# Learning an acetyltransferase surface one nanobody mutation at a time

Target, a RimJ/RimL family protein N-acetyltransferase from Bacteroidota: MKLIPISNSLEENSSFLEAQDCPPIIDAMMDYYQKIGYNFPWVGYFAVDENKNPVGTGGFKGVPNNGKIEIAYHTFGMHEGKGIGTAICNELVSIAQNSDPSVLITARTLPVESSSCSILRKNGFTNLGVVIDPEDGEVFEWVIEKPIQP

Starting nanobody: QVQLVESGGGLVQPGGSLRLSCAASGSTFGIKSSGWYRQAPGKQRELVAHITKDGNLVYADSVKGRFTISRDNAKNTVYLQMNSLKPEDTAVYYCNENDFDIAFSKKFWGDALTSWGQGTQVTVSS

Folding the sequences together gives this model.
Amino acid sequence: MKLIPISNSLEENSSFLEAQDCPPIIDAMMDYYQKIGYNFPWVGYFAVDENKNPVGTGGFKGVPNNGKIEIAYHTFGMHEGKGIGTAICNELVSIAQNSDPSVLITARTLPVESSSCSILRKNGFTNLGVVIDPEDGEVFEWVIEKPIQP
Amino acid sequence: QVQLVESGGGLVQPGGSLRLSCAASGSTFGIKSSGWYRQAPGKQRELVAHITKDGNLVYADSVKGRFTISRDNAKNTVYLQMNSLKPEDTAVYYCNENDFDIAFSKKFWGDALTSWGQGTQVTVSS
Repeated sequence: MKLIPISNSLEENSSFLEAQDCPPIIDAMMDYYQKIGYNFPWVGYFAVDENKNPVGTGGFKGVPNNGKIEIAYHTFGMHEGKGIGTAICNELVSIAQNSDPSVLITARTLPVESSSCSILRKNGFTNLGVVIDPEDGEVFEWVIEKPIQP
Repeated sequence: QVQLVESGGGLVQPGGSLRLSCAASGSTFGIKSSGWYRQAPGKQRELVAHITKDGNLVYADSVKGRFTISRDNAKNTVYLQMNSLKPEDTAVYYCNENDFDIAFSKKFWGDALTSWGQGTQVTVSS
């Protein structure tokens, strides 16, 4: 499983246009880049399998700010239950640590136990409890407390 | 291309009940995370209730004990049972459906992984 940057250029994203899940994500990420710029490696990614089939997406919500960077990720529905979410999360943490070792890596989930909570624990995140998200209301705040093991 | 259609709204007296339905049609994969949101005039849209892919339930504090979210995966339909309705519950109610394993941020992915219905009006007035 490998992360491929979602480009600021539609032409460079063309290999993903035939996959049902990818075109809306490309549109959203290119629109996002128009607002905040394209700041590699703090961008969106597709996750691809060994046959280069898209299996998920993930990325960074903006650039590091106030010493923190928040990640998000998603496994496409037909690929769920195969450890892909755990792998995407691990790769995002690795990218962040290699790019800015001083940054705290965070994530947010709904404030209930879920598969997302289990994925974050497997990747060394600690639940800091409930905080208020401006868009989503009450959420669990998670922070990573250990280095990623390849 | 998933389309969501809400139904079951209307005018009801305080203390009454309504059952909202959100029917999904079009291409879908697996079980989705789903929620009900509401927007009163001059207010921002707020979460009312959510059901995760795993079946876990989240409620806004203002509706706990009065509202119940449920899902019928065979019918691709999500319900909101609203009991003990108050004038403060007056709003347009929207359902959504998404595939996120993590809490959604509209500023990041926008609506790319989220489908929204058109909304149904609920009015609680004597």

K61 is the only lysine in a patch of the target that holds seven acids: E70, E80, E113, D133, E135, D136 and E138. Around it lie greasy and aromatic neighbors such as M29, Y32, F60, A72 and Y73, so a binder here meets both charge and oil. The starting nanobody answers mostly with CDR3. Its F108 packs among M29, Y32, G59, F60, K61 and A72, while its W109 covers T57, A72, Y73 and H74. CDR2 adds K53, which pairs with the target's E80, and V58, which rests on P111 and V112. Two binder acids, D99 and D101, sit close to E80, acid near acid.

Every structure and every effect on binding described here comes from a prediction model's judgment of the interface, not from an experiment. The best design so far is called the template, and each new design is compared with it.

1. What happens if CDR2 takes L57→Y while CDR3 takes F104→N? The design ranks worse, so the template stays. In the template, L57 only grazes the target's V112 and F104 only grazes D136, so little contact was at stake. The model does not settle on a reliable placement for the new design, and the contacts do not explain the drop.

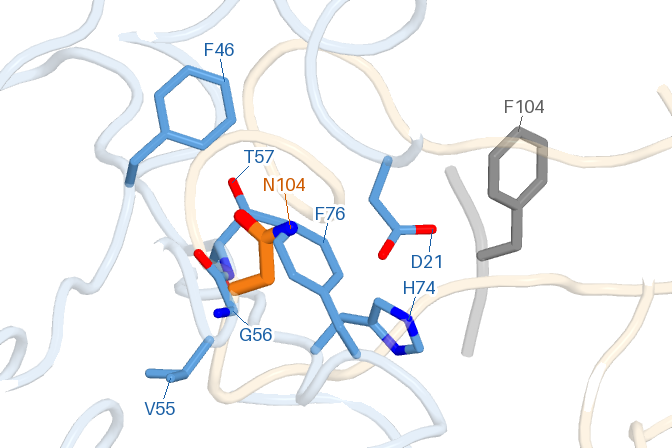
Close-up of F104→N laid onto the earlier design's pose, with the old side chain gray, the new one orange and target residues D21, F46, V55, G56, T57, H74 and F76 blue. The close-ups each come from a single predicted structure, whose polar contacts are dashed; only those that persist from model to model count as bonds in the text.

2. Could three gentle swaps add up: V58→I in CDR2, with D99→E and I102→L in CDR3? The design ranks about level, and the template stays. I58 still packs on V112 but trades P111 for L110. E99 keeps its backbone H-bond to H74 and its packing there. L102 gives up Y73 for a light touch on L110, and F108 loses A72. Each new side chain resembles the old one in character, which may be why so little changes.

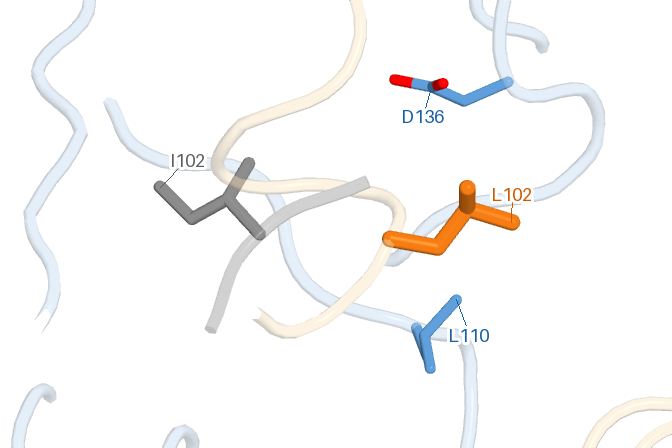
Close-up of I102→L, with the old binder laid onto the new pose and target residues L110 and D136 shown.

3. What if CDR2 takes T52→L and V58→E, and CDR3 takes F104→L? Predicted affinity stays about where it was, and the template is kept. L52 now packs on the target's L110 and V112, where T52 made only slight contact. E58 keeps V112 but loses P111, and L104 merely brushes K61 and D136. The greasy contact gained at 52 may offset the one lost at 58.

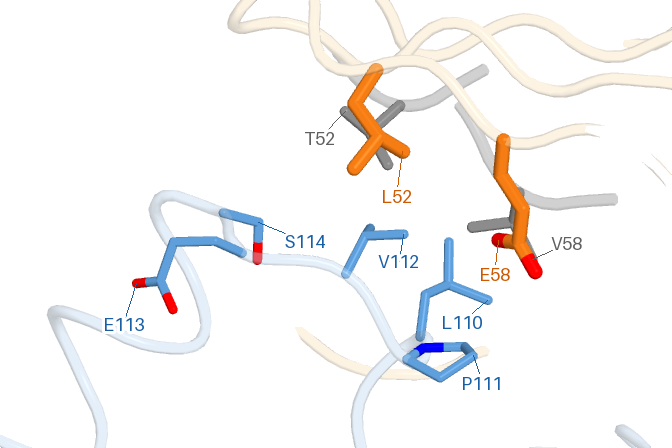
Close-up of T52→L and V58→E beside target residues L110, P111, V112, E113 and S114.

4. And T52→I with D54→E in CDR2, plus K106→R in CDR3? This design ranks better, and all three mutations enter the template. I52 packs on V112 and S114. E54 makes side-chain H-bonds to both the backbone and the side chain of S115, where D54 had only light contact. At 106, the backbone H-bond to E135 gives way to a passing touch. Glutamate's extra length probably helps it reach S115, though the three mutations cannot be credited separately.

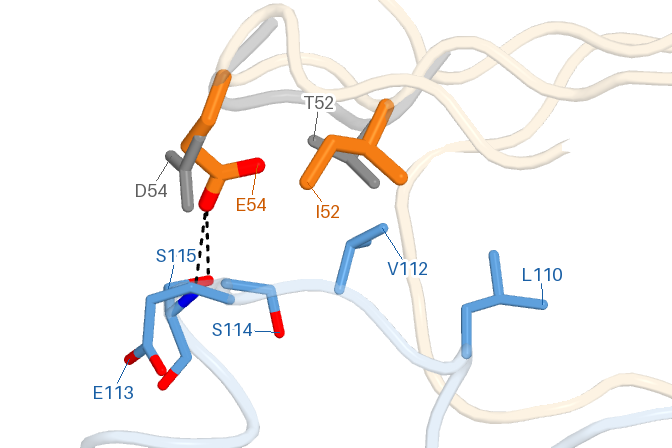
Close-up of T52→I and D54→E beside target residues L110, V112, E113, S114 and S115.

5. Does a more flexible side chain suit CDR3 at I102→M? It is expected to make no real difference, and the template stays. M102 packs on the target's A72 and Y73 just as I102 does. A few contacts appear nearby, including a backbone H-bond between D101 and L110, without lifting the design. The two side chains are both greasy and of similar bulk, so they are plausibly interchangeable here.

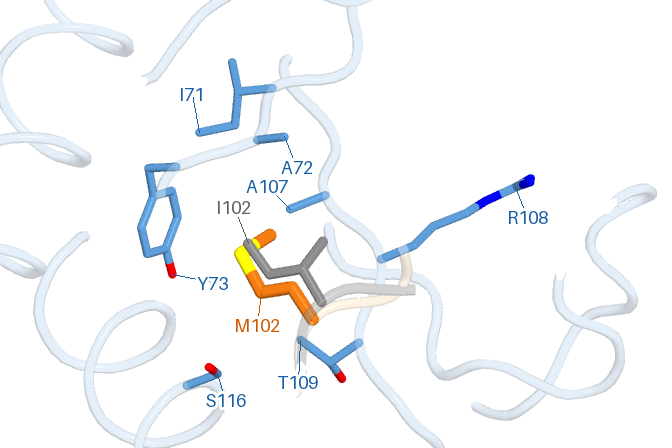
Close-up of I102→M beside target residues I71, A72, Y73, A107, R108, T109 and S116.

6. What of E54→Q and V58→L in CDR2, together with L113→Q in CDR3? The combination is expected to reduce affinity greatly, and the template stays. Before the change, E54 H-bonds to S115, V58 packs on P111 and V112, and L113 packs on I25 and H74. The new design has no placement firm enough to read contacts from, so the blame cannot be divided. A polar glutamine beside greasy I25 may be part of the problem.

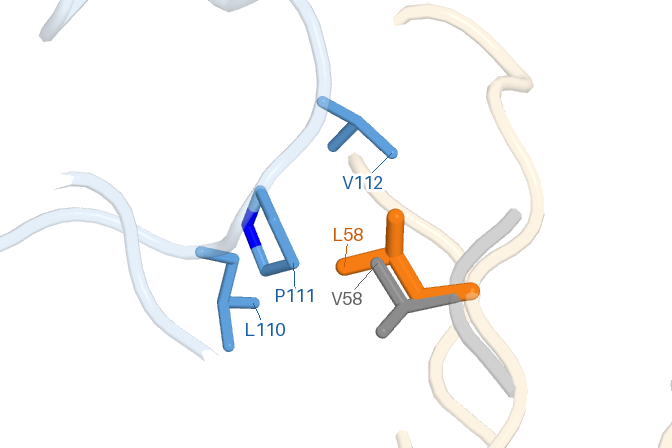
Close-up of V58→L laid onto the earlier design's pose, beside target residues L110, P111 and V112.

7. Would larger CDR3 side chains do more, with S105→R and F108→W? The design ranks about the same, and the template is unchanged. W108 keeps the packing on M29, Y32, G59 and K61 and adds F60. R105 packs on K61 but brings its positive charge close to both K61 and R108, while H50 loses its packing on L110. Tryptophan, like phenylalanine, is a broad aromatic, which likely explains why position 108 still fills its site.

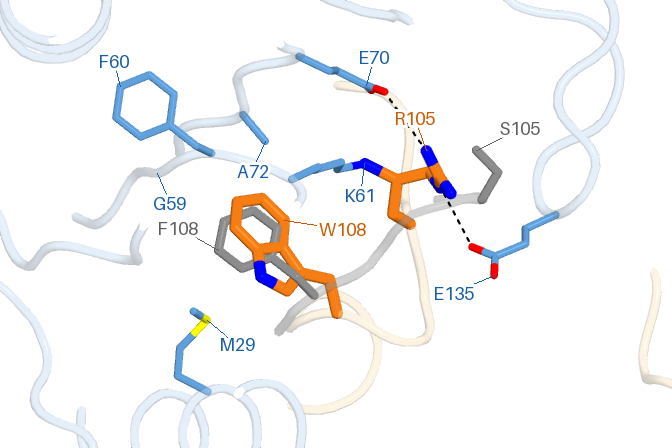
Close-up of F108→W and S105→R beside target residues M29, G59, F60, K61, E70, A72 and E135.

8. What if CDR3 gives up an acid and an aromatic, through D99→L and F104→G? This design ranks far better, and both mutations join the template. L99 makes a backbone H-bond to H74, where D99 had packed. F104 had packed on D136; G104 instead offers its backbone to K61 and D136. Elsewhere, K32 forms a salt bridge with E80, I52 reaches L110, and E54 loses its H-bond to the S115 side chain. Taking a negative charge away from the neighborhood of E80 may help, but the two mutations are not separated.

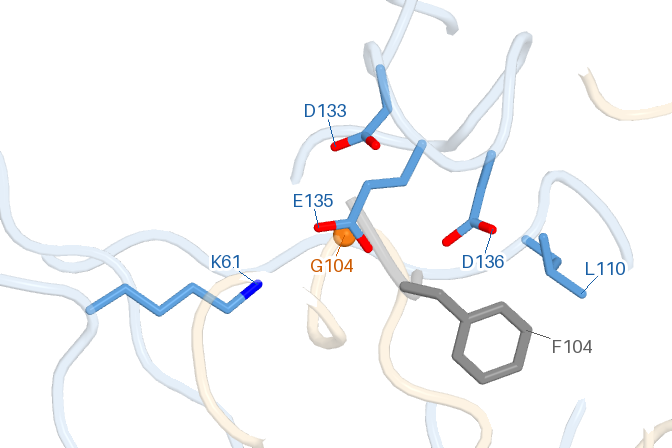
Close-up of F104→G beside target residues K61, L110, D133, E135 and D136.

9. Can CDR2 take a reversed charge and a longer greasy side chain, E54→R with V58→L? The pair is expected to hurt, and the template stays. E54 is making only light contact with S114 and S115 in this template, and R54 finds no steady partner at all. L58 packs on P111, as V58 did. I102 and F108 even gain packing, on S116 and G58. The contacts therefore account for little of the loss.

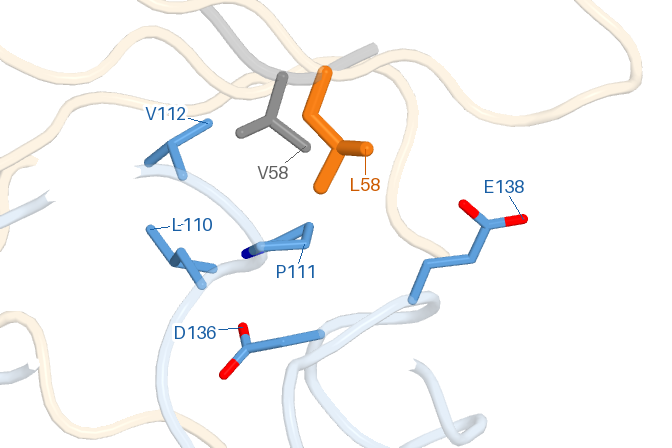
Close-up of V58→L beside target residues L110, P111, V112, D136 and E138.

10. What do G104→I and R106→T do to CDR3? Affinity is expected to fall sharply, and the template stays. I104 keeps the backbone H-bond to D136 but loses the one to K61. R106 had a backbone H-bond to E135 and a salt bridge with D136; T106 holds neither. A103 also loses its backbone H-bond to K61. New packing by I102 and W109 does not make up for this. Threonine has no charge to pair with D136, a likely part of the cost.

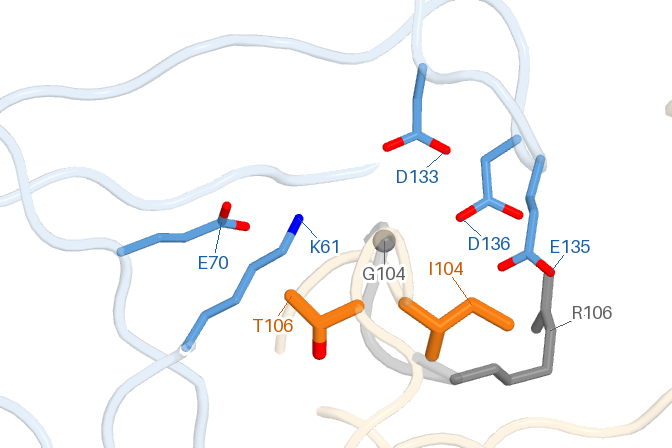
Close-up of G104→I and R106→T beside target residues K61, E70, D133, E135 and D136.

11. The template has changed since I102→M was tried, so does the same mutation fare differently now? It again ranks level, and I102 stays. Both side chains pack on A72 and Y73, and no other contact shifts. The repeat supports the earlier reading that similar greasy bulk is what this spot asks for.

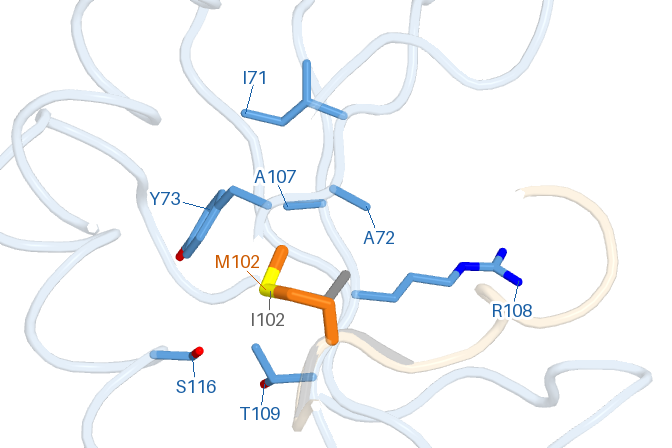
Close-up of I102→M beside target residues I71, A72, Y73, A107, R108, T109 and S116.

12. How much does the binder notice L57→R in CDR2 and L113→G in CDR3? Hardly at all: the design ranks about the same, and the template stays. Neither L57 nor R57 has a steady partner on the target. L113 had packed on H74, and glycine, with no side chain, cannot. F100 now packs on H74 instead, which may cover the loss.

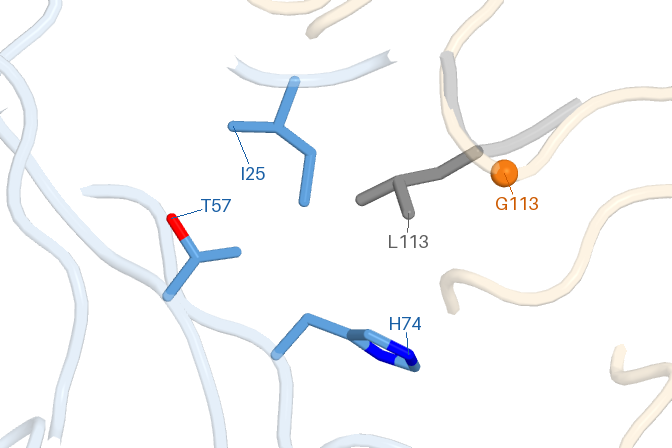
Close-up of L113→G beside target residues I25, T57 and H74.

13. What if the rim is trimmed, with F29→T and K32→L in CDR1 and F100→T in CDR3? No clear change is expected, and the template stays. F29's packing on G77 disappears, and the salt bridge from K32 to E80 shrinks to a light touch. T100 grazes Y73 and H74, much as F100 grazed H74. The contacts do not show why losing the first two costs so little.

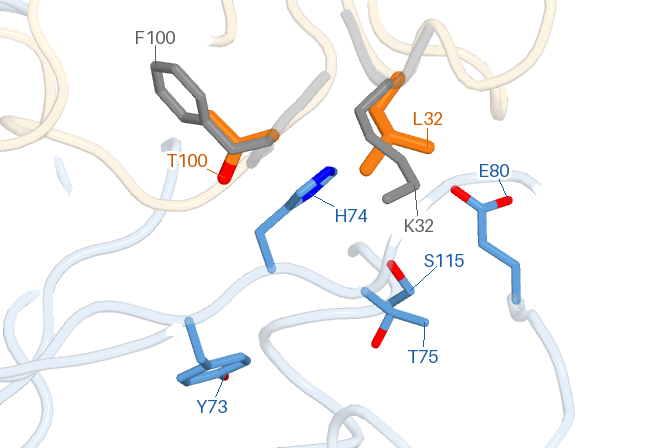
Close-up of K32→L and F100→T beside target residues Y73, H74, T75, E80 and S115.

14. Can CDR3 take a change of charge at D101→R and a new charge at F108→D? The design ranks far worse, and the template stays. D101 had H-bonded to S115 and S116, while F108 had packed among M29, Y32, G59, F60, K61 and A72. The model finds no dependable placement for the variant. A small, charged aspartate is a poor stand-in for an aromatic in largely greasy surroundings, though D101→R may share the blame.

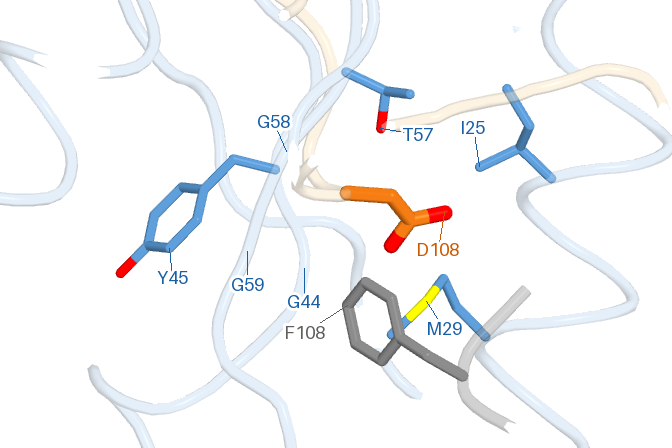
Close-up of F108→D laid onto the earlier design's pose, beside target residues I25, M29, G44, Y45, T57, G58 and G59.

15. What does CDR2 gain or lose from H50→A alone? The design ranks better, and A50 enters the template. H50 had packed on the target's L110, which A50 only grazes. In exchange, I52 moves its packing from L110 to S114, and E54 packs on S114 and regains its H-bond to the S115 side chain. The smaller residue may give CDR2 room to settle against these serines. With a single mutation, the predicted gain belongs to it.

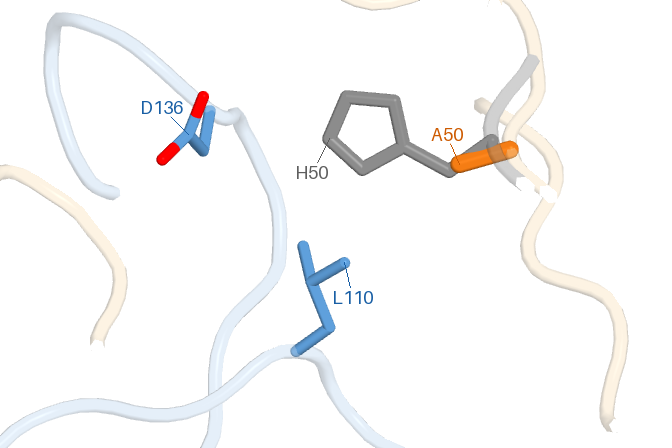
Close-up of H50→A beside target residues L110 and D136.

16. Could smaller or more polar choices serve as well: E54→D and N56→S in CDR2, with L99→D in CDR3? The design ranks far worse, and the template stays. D54 keeps its H-bond to the backbone of S115 but loses the one to the side chain. S56 holds N56's contacts with V112 and E113. D99 still H-bonds to H74 through its backbone, yet K32 loses its salt bridge with E80 and F29 leaves G77 and M78. Restoring an acid near E80 may contribute, but the mutations came together.

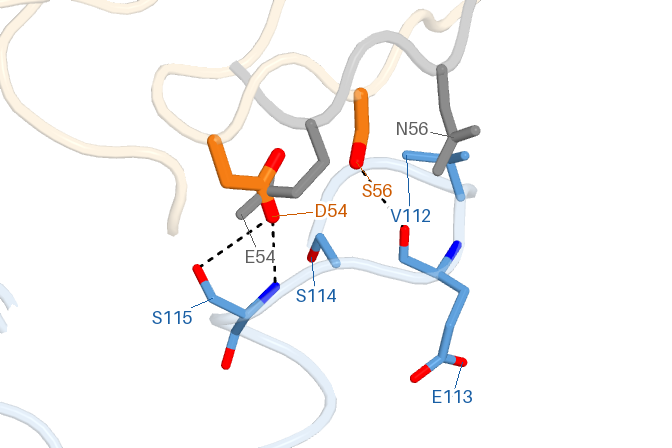
Close-up of E54→D and N56→S beside target residues V112, E113, S114 and S115.

The best design overall is therefore the template carrying H50→A, T52→I, D54→E, D99→L, F104→G and K106→R. It ranks far better than the starting nanobody, in a confidently predicted pose.

Best design: QVQLVESGGGLVQPGGSLRLSCAASGSTFGIKSSGWYRQAPGKQRELVAAIIKEGNLVYADSVKGRFTISRDNAKNTVYLQMNSLKPEDTAVYYCNENLFDIAGSRKFWGDALTSWGQGTQVTVSS

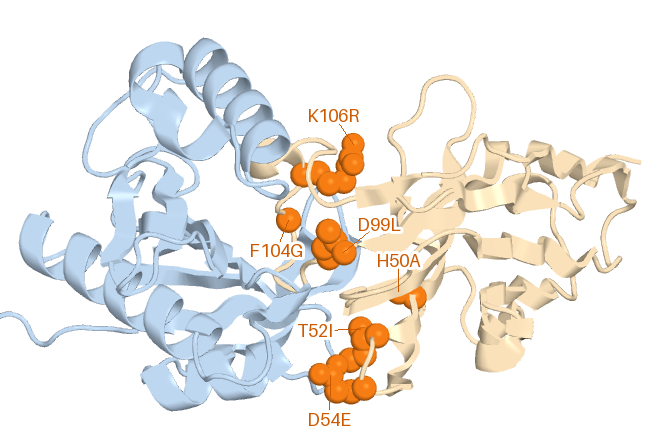
The whole final complex, with the target pale blue, the binder pale orange and the side chains that differ from the start shown as orange spheres.

What does this target want from a binder? The predictions favor a broad aromatic at 108, set among M29, Y32, F60, K61 and A72. Phenylalanine and tryptophan both serve, while the design with aspartate there fails badly in the model. Beside it, 102 favors a greasy side chain against A72 and Y73, with isoleucine and methionine equivalent. W109 spans T57 to H74, but no replacement was tried.

In CDR2, the predictions favor a small residue at 50, the one gain here isolated to a single mutation. They also favor isoleucine at 52 and glutamate at 54, whose side chain can H-bond to S115. Glutamine, arginine and aspartate at 54 all appear in losing designs, though always with other mutations. Position 58 tolerates isoleucine and even glutamate in mixed designs, whereas leucine appears only in losing ones.

Around the acids, the predictions favor leucine over aspartate at 99, near E80, and glycine at 104, where the backbone meets K61 and D136. Arginine at 106 looks preferable to threonine. These lessons rest on combined mutations and stay tentative. Positions 57 and 113 look forgiving of some changes, but designs with tyrosine at 57 or glutamine at 113 rank worse. Above all, avoid adding negative charge near E80, or placing a charge where 108 needs an aromatic.